# Tuning a minibinder against a DUF4920 protein

The starting design is a helical minibinder of 92 residues that rests mainly its second and third helices against the target, a DUF4920 domain-containing protein from Bacteriovoracales.

Target: MKNEVTKKPFYGKEIKKTKAIALDKIIKNHSAYNNKDVVMEANVEKVCAKKGCWMTLQGSDKTFRVKFHDYSYFVPMSLIGKKVWVEGKVIRKTLSIKDTKHYLEDAGASKKEIAAVTKPSFEYRIVAKGVKVVN

Starting binder: MTLEEFEKEIENADRDTLDFFAHLQEGLMNKLKKEGLMKFDKEAKKQYNALEEVFDGRLSDKRTKKILKKVAKYFKKEGFFDKFIEFYKKNQ

Backbone model:
């Protein structure tokens, strides 16, 4: 018989781990977490309005897009603003100067903004197996 | 639903709906590969990598629509389009 304990909502694979690492710490130490599933903690900034097929997590100085590993589950808009644990991988992508300028042109950025791109940068993709609300 | 009807849905879709279509197309490819129903050859990898770029969230709507239509045509050519429409309707 199931106990009368209120459970926090979860999506995808249930996270069995009892500890999480702040997303910012994972990003700062990305090489130590490379190719590892970790449980990360962050606040949800945005959720895809169509079906919740992606969300973004708020870091200290930018946001990070989360792709879901299992395509059979989605997250609700009600996660916006909540603190969550995400079990998954943080994958670092290098974005070249050329690619960055191209994307800015596509987005209608000014010539001044495009000219300001002088170095490659890193972008992070988070691939999630599961999401748990911790609030 | 026909290929042409789905391509029309792509053309009229807002950004979040385009992202949803890419998610479902990639999901079907992952499922078919796991089940041994799709040979993940050079052409399949090309389509999959294009969908991964859509997920990165930097592409214009126009470029995204082109990718999604190309993947849909690929599904039709390979005999997976009816499975895709079934998958799409299940996840609406």
């Amino acid at each position: 018989m199931k106990n009368e304990v209120t459970k926090k909502p979860f999506y995808g694979k249930e996270i069995k781990k009892t500890k999480a690492i702040a997303l910012d710490k994972i990003i700062k130490n990305h090489s130590a977490y490379n190719n590892k599933d970790v449980v990360m903690e962050a606040n949800v900034e945005k959720v895809c309005a169509k079906k919740g097929c992606w969300m973004t997590l708020q870091g200290s100085d930018k946001t990070f897009r989360v792709k879901f590993h299992d395509y059979s589950y989605f997250v609700p808009m009600s996660l916006i603003g909540k603190k969550v644990w995400v079990e998954g991988k943080v994958i670092r992508k290098t974005l070249s100067i050329k690619d960055t300028k191209h994307y800015l042109e596509d987005a209608g950025a000014s010539k001044k903004e495009i000219a300001a791109v002088t170095k490659p940068s890193f972008e992070y993709r988070i691939v999630a197996k599961g999401v748990k609300v911790v609030n | 639903m026909t290929l042409e009807e789905f391509e029309k849905e792509i053309e009229n879709a807002d950004r979040d709906t385009l992202d949803f279509f890419a998610h479902l197309q990639e999901g079907l490819m992952n499922k078919l590969k796991k089940e041994g129903l799709m040979k993940f050859d050079k052409e399949a990898k090309k389509q999959y990598n294009a969908l991964e770029e859509v997920f990165d969230g930097r592409l214009s709507d126009k470029r995204t629509k082109k990718i999604l239509k190309k993947v849909a045509k690929y599904f039709k050519k390979e005999g997976f389009f009816d499975k895709f429409i079934e998958f799409y309707k299940k996840n609406q």

Helix 2 lies along the target loops around Cys53 and Tyr71. Helix 3 and the following loop face the target's positively charged Lys67 and Arg125 and reach its Tyr103. All structures and outcomes here are a model's predictions, plausible but untested by experiment.

## 1. H23Y+E26L

Problem: In helix 2, binder His23 touches target Cys53, Tyr71 and Phe74, while Glu26 pairs with target Lys67. What does H23Y+E26L do?

Solution: The modelled interaction gets much stronger, making this the current lead. Tyr23 keeps those neighbors, adds target Phe68 and Tyr73, and hydrogen-bonds to the backbone of target Ser72 and Tyr73. Leu26 meets target Tyr71. A better-filled aromatic pocket probably helps, though neither mutation is tested alone.

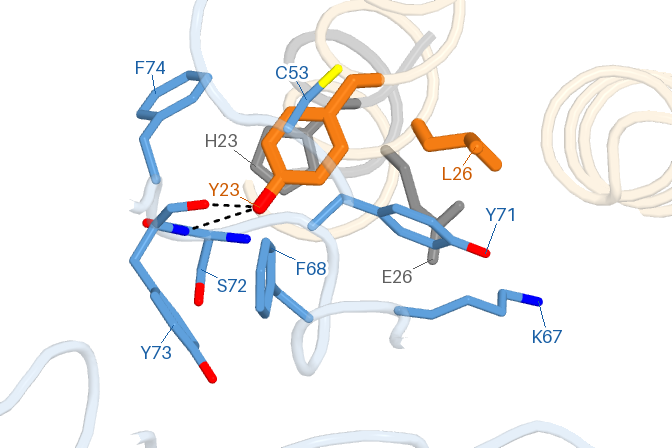
H23Y+E26L near target Lys67, Tyr71 and Tyr73, with old side chains gray, new ones orange and target residues blue. Throughout, dashed lines are the polar contacts of just the one model drawn; the text follows the consensus of the predictions, so the two can differ.

## 2. L26V+Q92D

Problem: Binder Leu26 rests on target Tyr71, and the terminal Gln92 makes a backbone hydrogen bond to target Lys51. How does L26V+Q92D fare?

Solution: The calculation disfavors it. Val26 keeps its partner and Asp92 pairs with target Lys50, but binder Asn30 and Lys34 lose contacts with target Asp70, which may outweigh that gain.

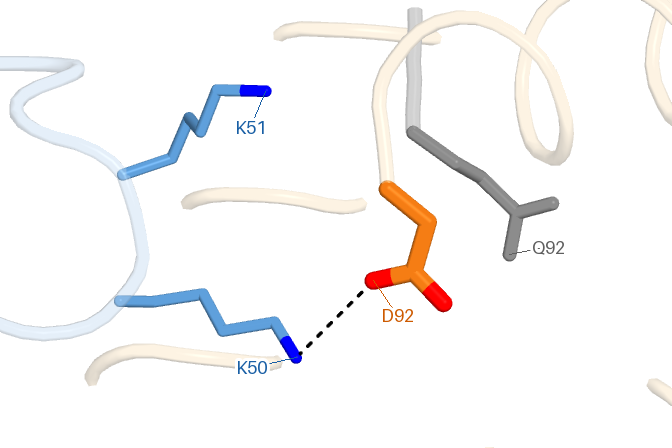
Q92D beside target Lys50 and Lys51.

## 3. Y23L+E52D

Problem: Binder Tyr23 fills the aromatic pocket, and Glu52 in helix 3 hydrogen-bonds to target Tyr71. What follows from Y23L+E52D?

Solution: This variant is predicted to bind far more weakly. Asp52 gains a salt bridge to target Lys67, but Leu23 reaches less of the pocket and has no hydroxyl for its backbone, the likelier cause.

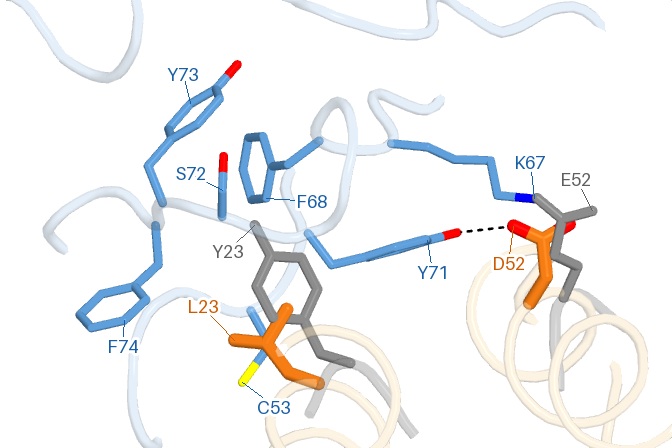
Y23L+E52D among target Lys67, Phe68, Tyr71 and Phe74.

## 4. L24E+E52S

Problem: Binder Leu24 in helix 2 grazes target Phe74, while Glu52 bonds to target Tyr71. What about L24E+E52S?

Solution: It is strongly disfavored by the calculation, which finds no reliable placement for the binder. A charge beside the aromatic patch could be costly, but no dependable contacts confirm this.

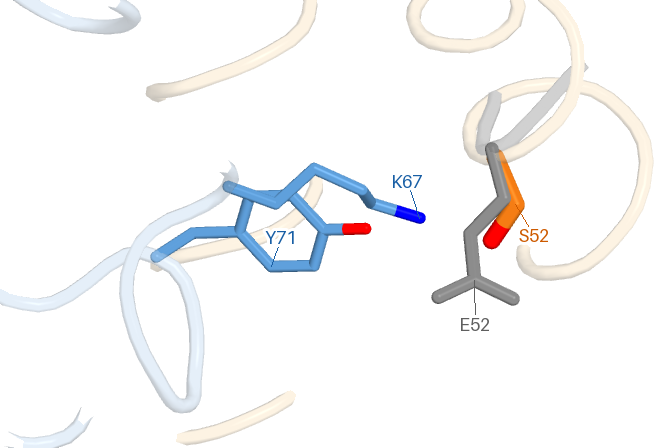
E52S overlaid on the earlier pose, near target Lys67 and Tyr71.

## 5. E52D+A72L

Problem: Binder Glu52 bonds to target Tyr71, and Ala72 in helix 4 has no lasting target contact. What does E52D+A72L change?

Solution: The pair is predicted to stabilize the complex and is carried forward. The shorter Asp52 keeps that bond and adds a salt bridge and backbone hydrogen bond to target Lys67. Leu72 still lacks a partner, though it could act indirectly. This points to Y23L as the liability in trial 3.

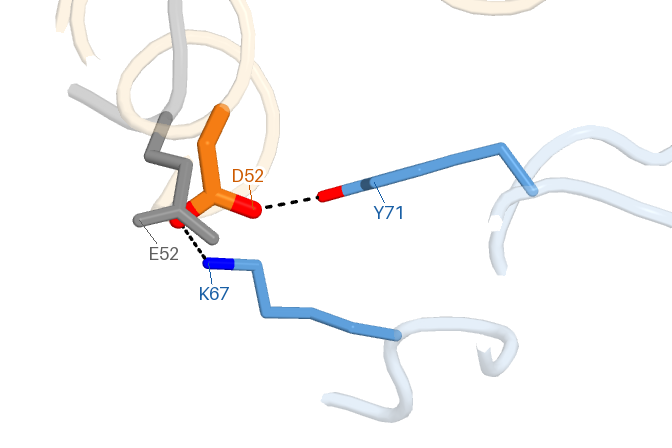
E52D with target Lys67 and Tyr71.

## 6. T17Q+F20Y

Problem: In helix 2, binder Thr17 and Phe20 touch target Lys50, and the ring also meets target Lys51, Cys53 and Phe74. How does T17Q+F20Y compare?

Solution: The modelled interaction weakens. Gln17 still touches target Lys50, but Tyr20 does not, perhaps because accommodating the hydroxyl shifts the ring.

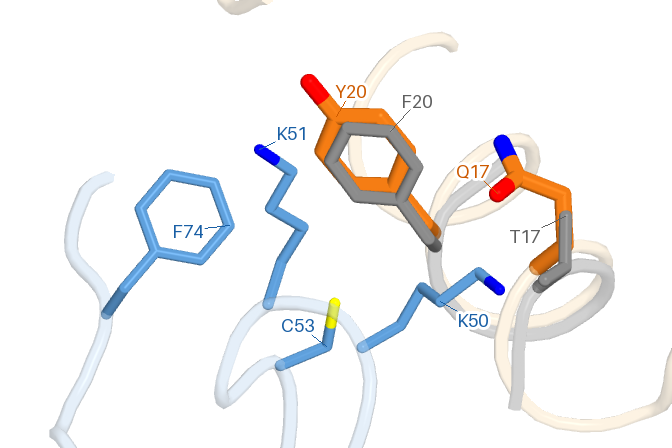
T17Q+F20Y against target Lys50, Lys51, Cys53 and Phe74.

## 7. G57L+Q92A

Problem: Binder Gly57, in the loop after helix 3, skims target Arg65, and Gln92 now only brushes target Lys51. What comes of G57L+Q92A?

Solution: Weaker binding is predicted. Leu57 settles on target Leu95 and Tyr103 while binder Arg58 loses both, so the added bulk may simply displace existing packing.

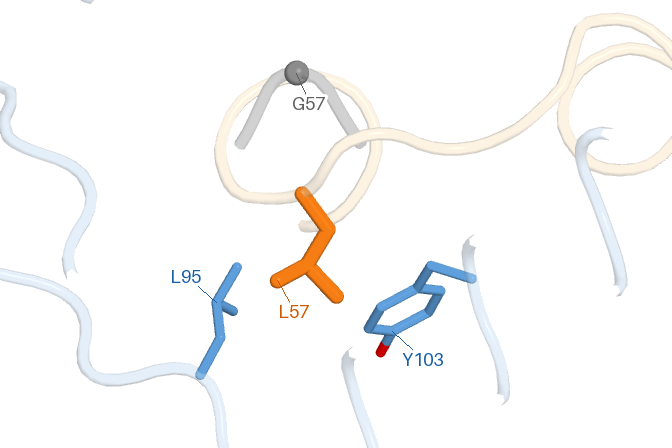
G57L near target Leu95 and Tyr103, with the old binder overlaid on the new pose.

## 8. Y23S+L26Q

Problem: Binder Tyr23 occupies the pocket, with Leu26 alongside on target Tyr71. What happens with Y23S+L26Q?

Solution: These mutations are predicted to destabilize the complex greatly. Ser23 touches only target Tyr71, and Gln26 bonds to target Lys67. Serine has a hydroxyl too, but apparently lacks the reach and bulk this pocket needs.

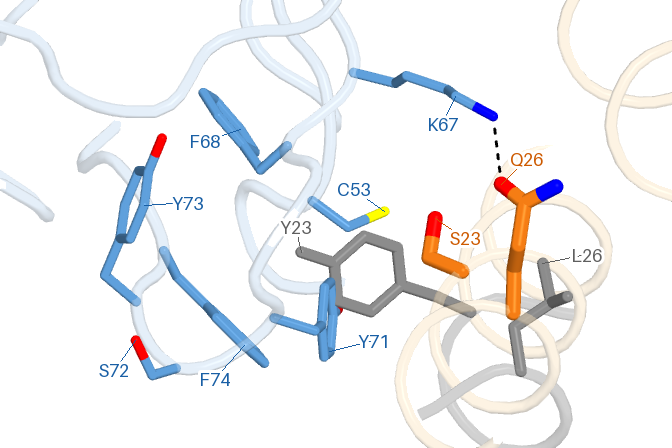
Y23S+L26Q with target Lys67, Tyr71, Tyr73 and Phe74.

## 9. N30T+S60R

Problem: Binder Asn30 in helix 2 bonds to the backbone of target Asp70, and loop residue Ser60 bonds to target Asp106. Where does N30T+S60R land?

Solution: It is disfavored by the calculation. Arg60 adds a salt bridge to target Asp106, but Thr30 loses the backbone bond, and binder Tyr23 and Leu59 shed some packing. Those losses plausibly outweigh the new charge pair.

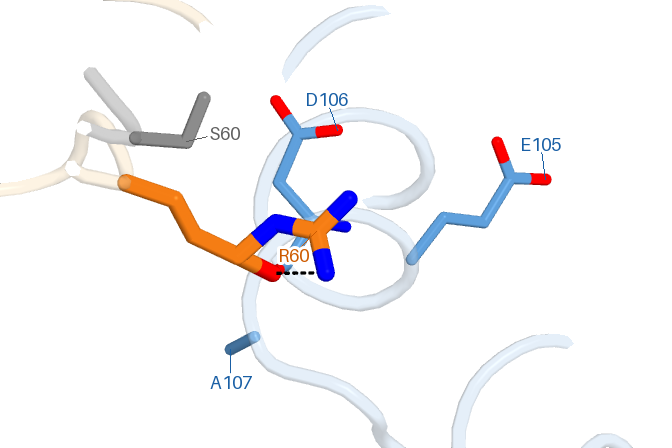
S60R beside target Glu105, Asp106 and Ala107.

## 10. E53Y+D56M

Problem: In helix 3, binder Glu53 bonds to target Tyr103, and Asp56 pairs with target Lys67, Lys93 and Arg125. What is the effect of E53Y+D56M?

Solution: The binder is predicted to bind more weakly. Tyr53 makes only glancing contact, while Met56 lies against target Glu123 and Arg125 without the former salt bridges. This basic patch seems to prefer an acid.

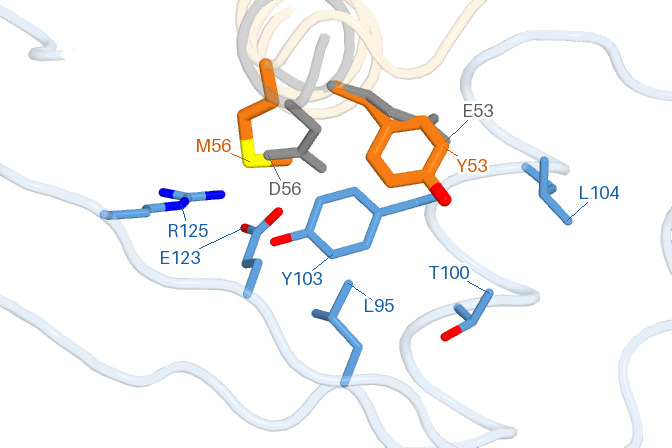
E53Y+D56M near target Tyr103, Glu123 and Arg125, with the old binder overlaid on the new pose.

## 11. F55E+Q92Y

Problem: Binder Phe55 in helix 3 nestles against target Trp54, Lys67 and Tyr71, while Gln92 brushes target Lys51. How does F55E+Q92Y do?

Solution: The modelled interaction gets weaker. Tyr92 bonds to target Lys50, and Glu55 makes a backbone bond to target Arg65 but packs only against target Tyr71. Losing the ring's broad nonpolar surface is a likely cost.

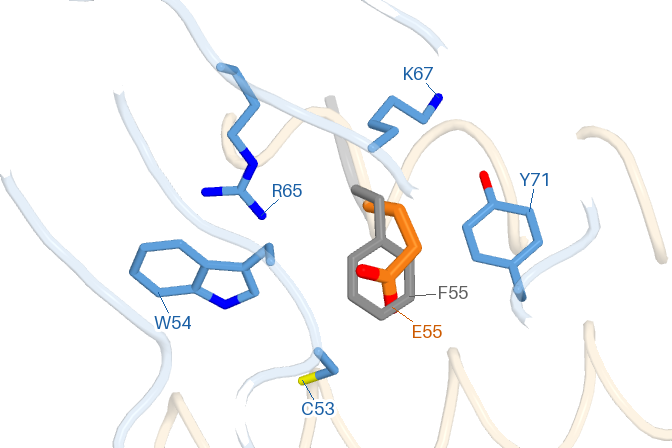
F55E among target Trp54, Arg65, Lys67 and Tyr71.

## 12. D19S+R63Y

Problem: Binder Asp19 in helix 2 hydrogen-bonds to target Trp54, and Arg63 in helix 4 grazes target Asp106. What does D19S+R63Y bring?

Solution: The calculation disfavors the pair. Tyr63 remains peripheral and Ser19 scarcely reaches the tryptophan, suggesting that the lost bond matters.

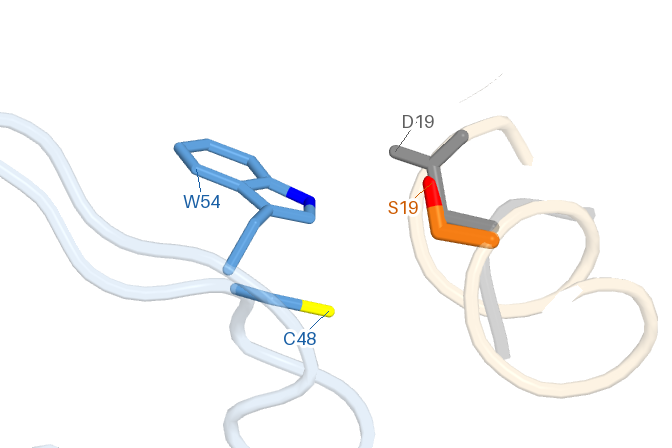
D19S beside target Cys48 and Trp54.

## 13. R63E+N91D

Problem: Binder Arg63 lies near target Asp106, and Asn91 in helix 5 makes a backbone bond to target Lys51. How does the complex respond to R63E+N91D?

Solution: The change is predicted to destabilize it. Asp91 pairs with target Lys51, and Glu63 bonds to target His102 but sits close to target Asp106. Repulsion between these acids may explain why binder Arg58 and Leu59 lose packing.

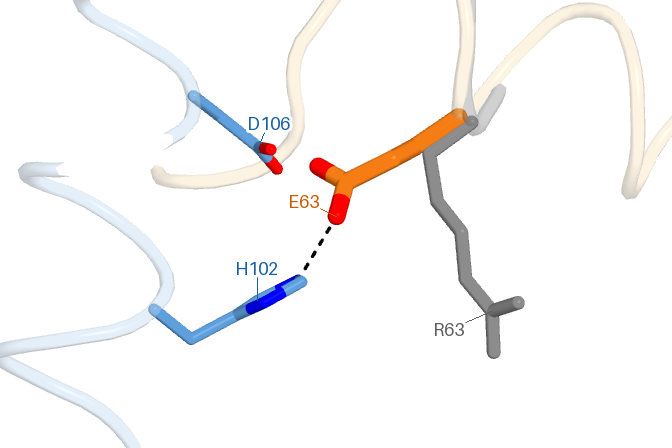
R63E with target His102 and Asp106.

## 14. L26A+R58K

Problem: Binder Leu26 touches target Tyr71, while loop residue Arg58 lies on target Leu95 and Tyr103 and pairs with target Glu123. What about L26A+R58K?

Solution: Predicted to bind more tightly, this becomes the current lead. Ala26 and Lys58 keep all those partners except target Leu95. Elsewhere, binder Asp19 pairs with target Arg65, binder Tyr48 reaches target Tyr71, and binder Arg63 meets target Asp106. Smaller side chains may let the surfaces settle together, though the credit cannot be divided.

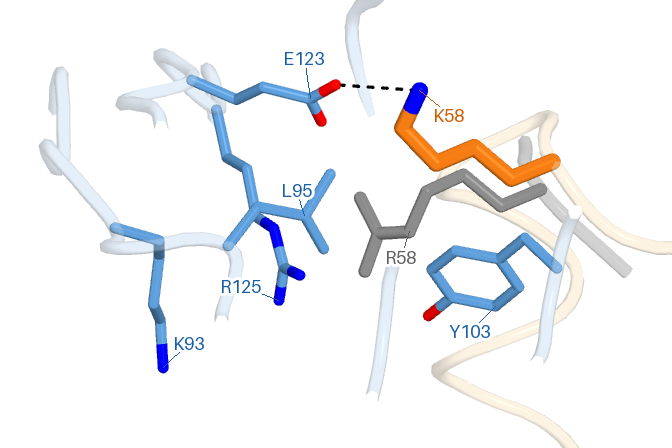
R58K near target Leu95, Tyr103 and Glu123.

## 15. E7L+Y23S

Problem: Binder Glu7 in helix 1 has no regular target partner, while Tyr23 sits in the pocket. What results from E7L+Y23S?

Solution: Predicted binding is much weaker, and the binder's position becomes uncertain. Removing tyrosine is the likelier cause, given trials 3 and 8.

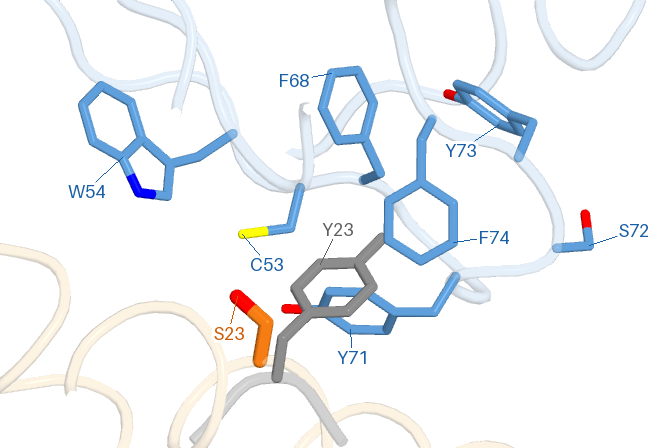
Y23S with target Cys53, Phe68, Tyr71 and Phe74.

## 16. D16S+D56T

Problem: Binder Asp16 in helix 2 lies along target Cys48 to Lys50, bonding to the backbone there, and Asp56 pairs with target Lys67 and Arg125. How does D16S+D56T fare?

Solution: The calculation strongly disfavors it and yields no trustworthy arrangement. Losing polar anchors on both helices could be responsible, but there are no reliable contacts to check.

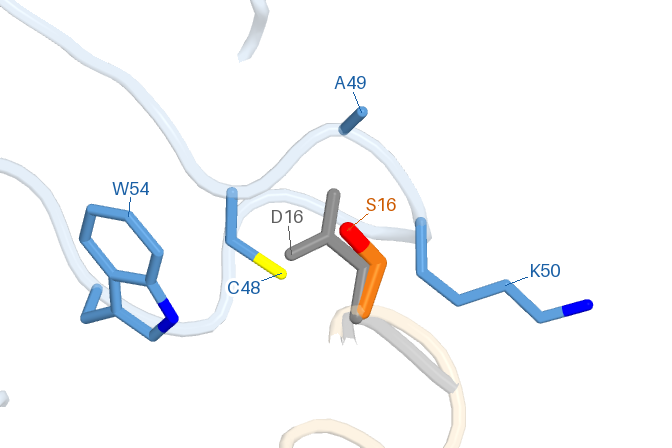
D16S overlaid on the earlier pose, near target Cys48, Ala49 and Lys50.

## What this target wants from a binder

The best design comes from trial 14 and carries H23Y+E26A+E52D+R58K+A72L. It is predicted to bind far more tightly than the start, with a confidently modelled interface.

Final binder: MTLEEFEKEIENADRDTLDFFAYLQAGLMNKLKKEGLMKFDKEAKKQYNALDEVFDGKLSDKRTKKILKKVLKYFKKEGFFDKFIEFYKKNQ

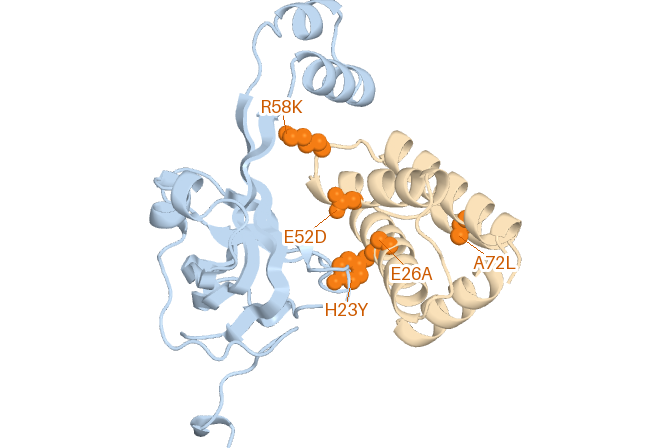
The final complex, with the target pale blue, the binder pale orange and side chains that differ from the start as orange spheres.

Above all, the predictions favor tyrosine at binder position 23, where its ring fills an aromatic pocket and its hydroxyl can reach the target backbone. Binder Phe20 and Phe55 supply nonpolar packing nearby, and alanine suffices at position 26.

Around this core, they favor short acids on the binder: Asp16 at the backbone of target Ala49, Asp19 at target Trp54 and Arg65, and Asp52 and Asp56 at the basic patch around target Lys67. Binder Asn30 and Lys34 hold target Asp70, binder Glu53 bonds to target Tyr103, and binder Lys58 offers a positive charge to target Glu123.

The calculations argue against shrinking binder Tyr23, removing those acids, adding charge beside the aromatic core, crowding binder position 57 or placing an acid near target Asp106. Because the mutations come in pairs, each preference is an inference, but a new contact repeatedly fails to pay off when established ones are lost.